# Nanobody variants against a Comamonadaceae cupin domain protein

Target cupin sequence: MKSHANFNDFSTQAMDDGFDEIIKKEWAPNLVIEKHTHPFDARVQVATGQVKLTLATGAQTFEAGQGFFIPRGTEHAEQYGPNGATFWVARKS

Starting nanobody (VHH) sequence: DVQLVESGGGLVQAGGSLRLSCAASGFTFSKYRMIWGRQAPGKGREWVSGISSRGNRAAYASSVKGRFTISRDNAKNTLYLQMNNLKPEDTALYYCARVENIRNSTEDYWGQGTQVTVSS

The site comprised a helical stretch of the target, Phe7 to Asp16, and the loop leading into its Asp20 to Ile23 strand. In the starting design, binder Tyr60 and Ser62 formed backbone hydrogen bonds with that strand, while binder Trp47 rested against target Phe7, Ser11 and Ile22. Binder Arg33 and Lys65 made salt bridges to target Asp16 and Asp20, respectively.

However reasonable they seem, all structures and binding effects here were computed, not measured. Numbering is sequential along each chain and follows no antibody scheme. Every swap was made in the binder and judged against the baseline, the best design up to that point.

## CDR2, CDR3 and the target helix

Trial 1 combined p.Gly50Thr, p.Ile51Val and p.Ser52Gly in CDR2, where each original residue grazed target Met15. The set was predicted to weaken binding and was dropped. No reliable pose emerged, so crowding by the branched threonine was only a possible explanation.

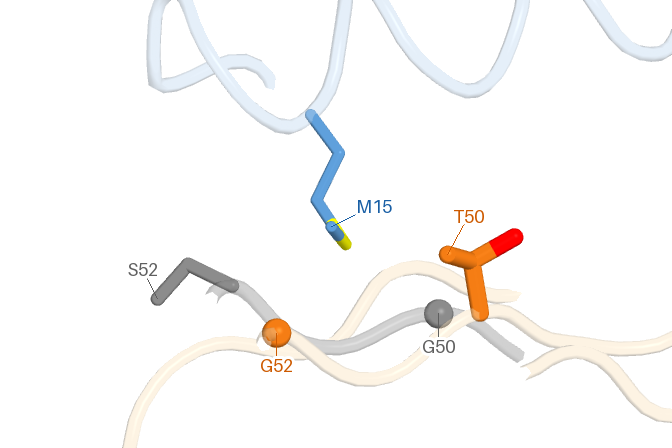
The swaps p.Gly50Thr and p.Ser52Gly beside target Met15, with old side chains in gray, new ones in orange and the target in blue. Each close-up shows one of several predicted models, with close polar atoms joined by dashes; the text goes by what most predictions agree on, which may be fewer bonds.

Trial 2 made p.Ser105Gly in CDR3, at a serine that brushed target Asn6. This was expected to enhance affinity, and it entered the baseline. Gly105 lay lightly against target Asp9, and binder Arg33 gained packing against target Asp16. The benefit may have been indirect, since the glycine itself offered little contact.

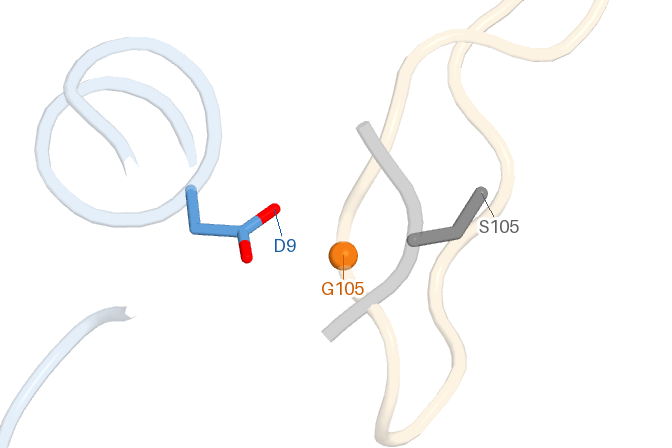
The p.Ser105Gly swap near target Asp9.

Trial 3 brought together p.Arg33Ile, p.Ile51Phe and p.Arg57Thr. Besides its salt bridge, Arg33 in CDR1 had packed against target Thr12, Met15 and Asp16; Ile51 had skimmed Met15, and Arg57 had leaned on Asp16. The variant was a far poorer predicted binder and could not be placed with confidence. Removing both positive charges beside an aspartate was a plausible cause.

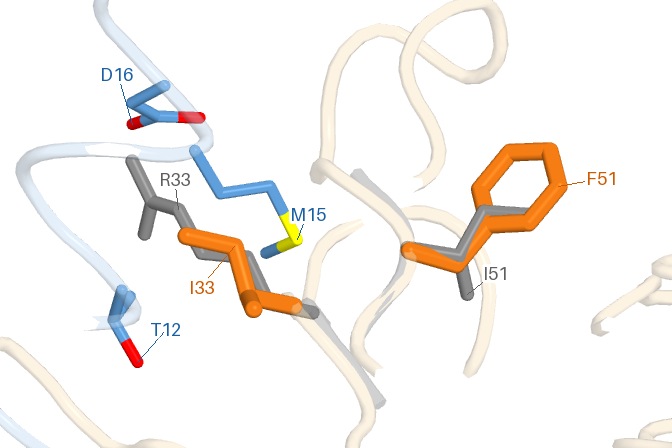
The swaps p.Arg33Ile and p.Ile51Phe with target Thr12, Met15 and Asp16.

Trial 4 tested p.Gly50Pro alone, at the glycine bordering target Met15. It was predicted to impair binding severely, and no dependable pose was found. Proline adds bulk, restricts the backbone and removes an amide hydrogen. Together with trial 1, this suggested that the position needed glycine's small size or conformational freedom.

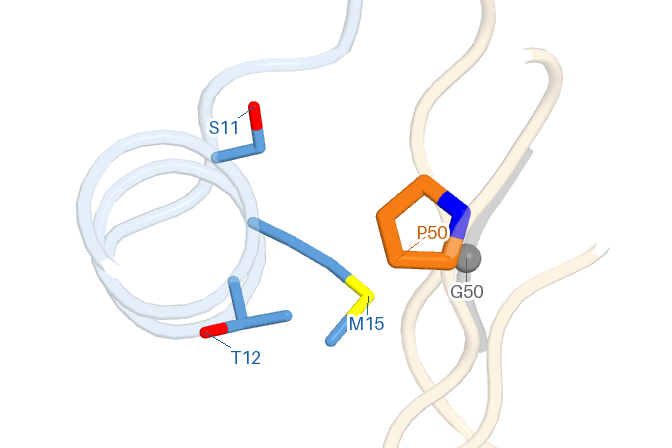
The p.Gly50Pro swap facing target Ser11, Thr12 and Met15.

In trial 5, p.Thr106Ser trimmed a CDR3 residue in faint contact with target Asn6 and Asp9. The swap was predicted to be harmless, but without a gain it was not kept. Ser106 had no lasting target contact, and packing against target Met15 passed from binder Arg33 to Arg57. The threonine methyl apparently mattered little in this baseline.

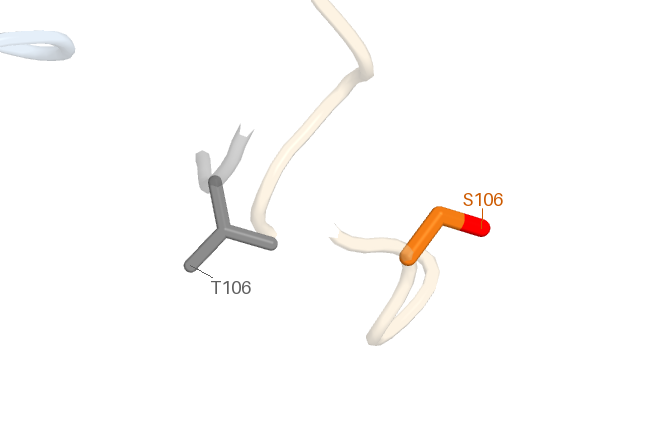
The p.Thr106Ser swap, with the old binder laid onto the new pose and no target residue near enough to draw.

## Around target Thr12, Met15 and Asp16

Trial 6 comprised p.Ile51Met, p.Arg57Asn and p.Ala58Met. Arg57 had rested on target Asp16, while Ile51 and Ala58 grazed target Met15, the alanine also reaching Phe19 and Asp20. Predicted binding was essentially unchanged, and the baseline stood. Both new methionines stayed peripheral, whereas Asn57 packed against target Met15 and hydrogen-bonded to the Asp16 backbone. A neutral polar residue thus seemed able to stand in for this arginine.

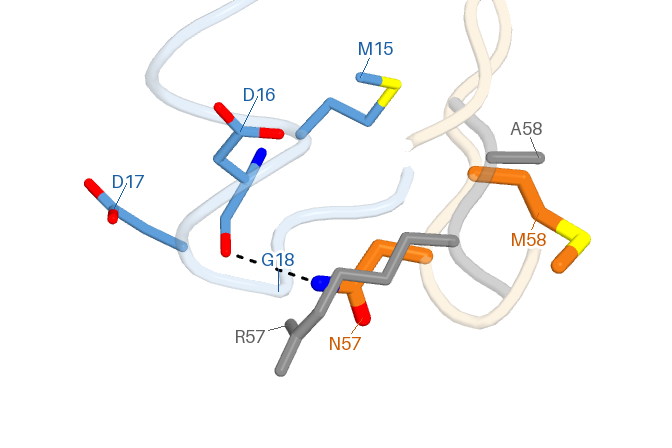
The swaps p.Arg57Asn and p.Ala58Met alongside target Met15 to Gly18.

Trial 7 applied p.Arg33His, p.Ile51Tyr and p.Thr106Asn, replacing the salt-bridge partner of target Asp16 and residues that skimmed target Met15 (Ile51) or Asn6 and Asp9 (Thr106). The combination was predicted to be neither helpful nor harmful and was left aside. His33 packed against target Thr12 and hydrogen-bonded to Asp16, Tyr51 remained marginal, and Asn106 made no steady contact. Binder Ser52 and Arg54 also engaged target Asp16, and binder Arg57 reached target Gly18, though Ser62 lost its backbone bond to the target strand. The new polar contacts may have offset the missing salt bridge.

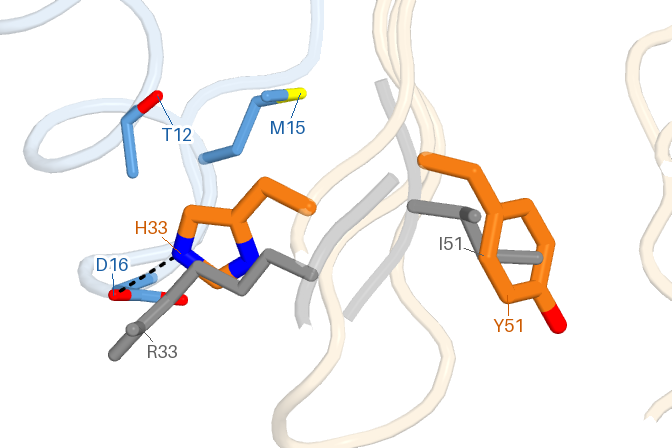
The swaps p.Arg33His and p.Ile51Tyr near target Thr12, Met15 and Asp16.

Trial 8 joined p.Arg33Leu, p.Val99Ile and p.Gly105Ala. Arg33 had paired with target Asp16, while Val99 and Gly105 just reached target Thr12 and Asp9, respectively. These swaps were expected to reduce affinity sharply, and they left no trustworthy pose. As in trial 3, a hydrocarbon side chain at binder position 33 could not hydrogen-bond to the aspartate, a likely cost that neither trial isolated.

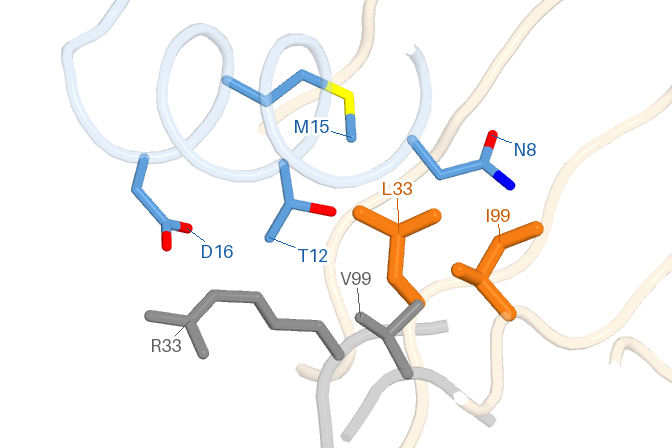
The swaps p.Arg33Leu and p.Val99Ile with target Asn8, Thr12, Met15 and Asp16.

Trial 9 made p.Asn101Lys at a CDR3 position with no consistent target contact. It was predicted to strengthen binding greatly and was carried forward. Lys101 lay against target Thr12 and hydrogen-bonded to Gln13, and binder Arg57 gained packing against target Met15. Lysine's length probably let it reach the helix, outweighing any repulsion from nearby target Lys2.

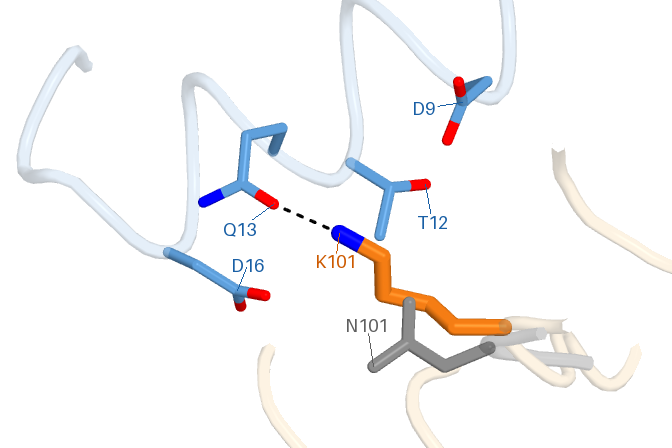
The p.Asn101Lys swap among target Asp9, Thr12, Gln13 and Asp16.

## Between the target helix and strand

Trial 10 combined p.Ala58Ile, p.Ala59Leu and p.Asp108Thr. Ala58 had skirted target Met15, Phe19 and Asp20, Ala59 had sat against target Met15, Asp20 and Ile22, and Asp108 had hydrogen-bonded to target Asn8. The result was a better predicted binder and became the baseline.

Leu59 kept the alanine's contacts and extended to target Ser11 and Glu21, whereas Ile58 stayed peripheral and Thr108 only brushed target Asn8. Binder Lys101 gained a salt bridge to target Asp16, binder Arg57 shifted from that aspartate to target Gly18, and the binder Thr106 backbone bonded to target Asp9. Leucine plausibly filled the space between helix and strand, although its share was not isolated.

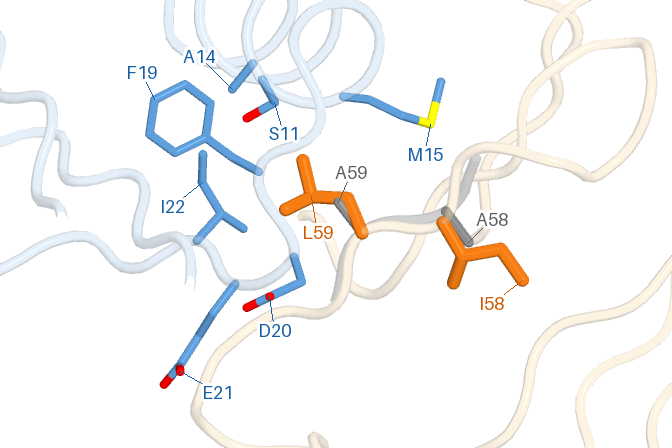
The swaps p.Ala59Leu and p.Ala58Ile near target Ser11, Met15 and Phe19 to Ile22.

Trial 11 tested p.Ile51Val alone, at the fringe of target Met15. The swap was predicted to be harmless, and the baseline kept isoleucine. Valine made the same glancing contact, suggesting that the loss in trial 1 had come from the other swaps.

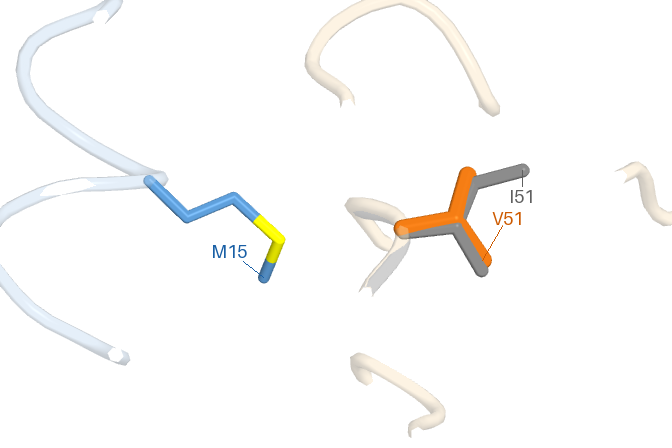
The p.Ile51Val swap beside target Met15.

Trial 12 made p.Ile58Thr, p.Leu59Ala and p.Lys101Tyr. Ile58 had lain at the rim, Leu59 had spanned helix and strand, and Lys101 had engaged target Thr12, Gln13 and Asp16. The set was predicted to be harmful. Thr58 stayed at the rim, Ala59 packed only against target Met15 and Asp20, and Tyr101 met target Thr12 and Asp16, with a hydrogen bond replacing the salt bridge. Lost bulk and charge probably outweighed the renewed packing of binder Arg33 and Arg57 against the aspartate.

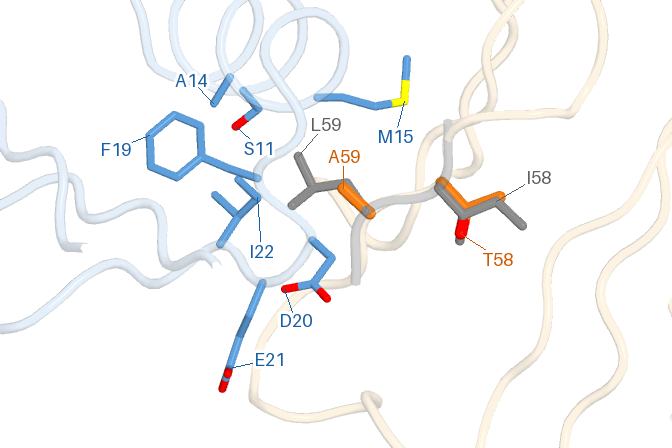
The swaps p.Leu59Ala and p.Ile58Thr with target Ser11, Met15 and Phe19 to Ile22.

Trial 13 introduced p.Arg57Ser, p.Ile58Arg and p.Leu59Arg. Arg57 had covered target Met15 and Gly18, next to the peripheral Ile58 and the closely packed Leu59. Binding was predicted to weaken drastically, and no credible pose remained. A charged group between hydrophobic target Met15 and Ile22 may have been costly, though the other swaps could have contributed.

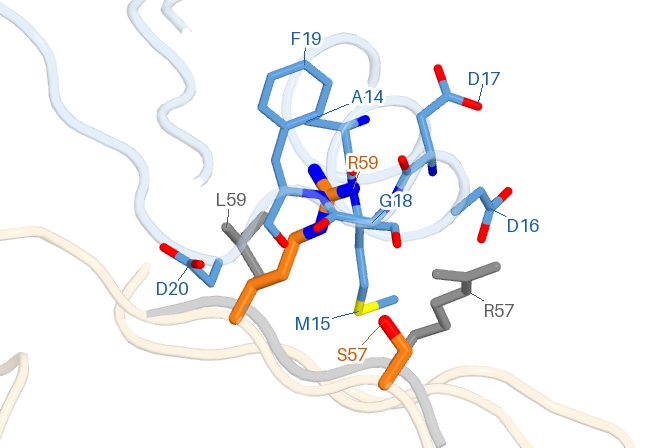
The swaps p.Leu59Arg and p.Arg57Ser near target Ala14 to Asp20, with the variant laid onto the earlier design's pose.

## CDR3 and its neighbours along the helix

In trial 14, p.Val99Thr placed a hydroxyl on a residue that grazed target Thr12. This was expected to reduce affinity. Thr99 kept the same light touch, and binder Arg33 even gained packing against target Thr12, so the contacts did not explain the loss.

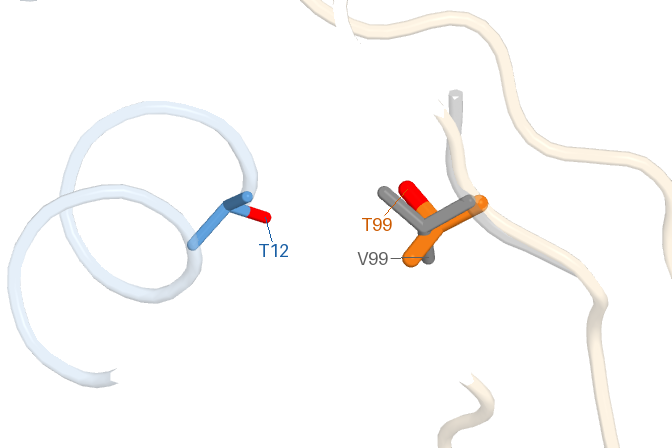
The p.Val99Thr swap next to target Thr12.

Trial 15 made p.Gly105Asn at the edge of target Asp9. Predicted affinity held about level, and glycine was retained. Asn105 still skimmed the aspartate, while binder Thr106 lost its backbone bond to it and its packing against target Thr12. This tolerance argued against a strict need for glycine here.

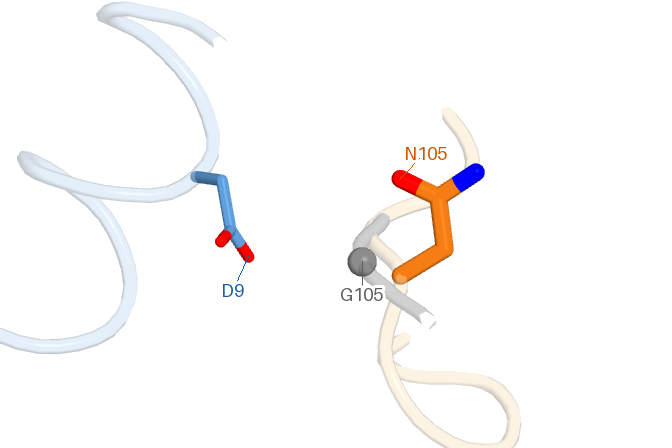
The p.Gly105Asn swap beside target Asp9.

Trial 16 combined p.Arg33Ser, p.Leu59Ala and p.Glu107Lys. Arg33 had held target Met15 and Asp16, Leu59 had bridged helix and strand, and Glu107 had no stable target partner. Together the swaps were predicted to impair binding. Ser33 scarcely reached the target, Ala59 gave up target Ser11 and Glu21, and Lys107 found no partner. Binder Lys101 and Thr106 also lost packing against target Thr12. The shortened side chains were the likelier cause.

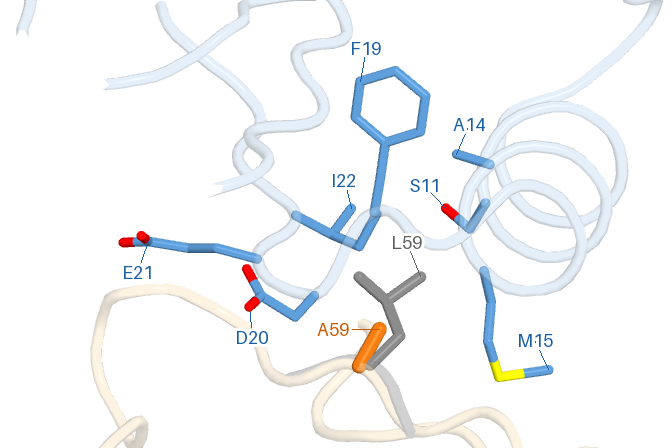
The p.Leu59Ala swap with target Ser11, Met15 and Phe19 to Ile22.

## The whole interface

The best design was that of trial 10, a far better predicted binder than the start. It carried p.Ala58Ile, p.Ala59Leu, p.Asn101Lys, p.Ser105Gly and p.Asp108Thr.

Final sequence: DVQLVESGGGLVQAGGSLRLSCAASGFTFSKYRMIWGRQAPGKGREWVSGISSRGNRILYASSVKGRFTISRDNAKNTLYLQMNNLKPEDTALYYCARVEKIRNGTETYWGQGTQVTVSS

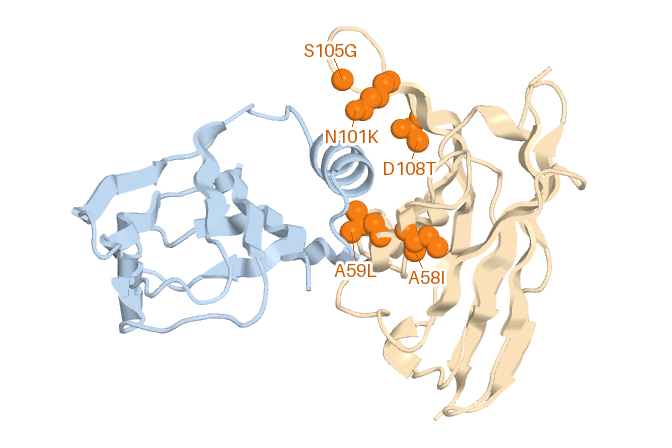
The final complex, with the target pale blue, the binder pale orange and side chains that differ from the start as orange spheres.

The predictions favored hydrophobic packing around target Met15 and Ile22, flanked by positive or polar partners for the acidic residues. On the binder, that meant lysine at 101, the clearest single gain, and, on evidence from combined swaps, leucine at 59 and arginine or histidine at 33. Binder Arg57 covered target Met15 and Gly18, and binder Thr106 engaged target Asp9 and Thr12. The framework's aromatic Trp47, strand-pairing Tyr60 and Ser62, and salt-bridging Lys65 supported the modelled interface but were never varied.

Binder position 51 tolerated several side chains, whereas the predictions favored keeping Gly50 and Val99, with glycine or asparagine at 105. They disfavored variants carrying an aliphatic residue or serine at 33, or either alanine or arginine in place of Leu59.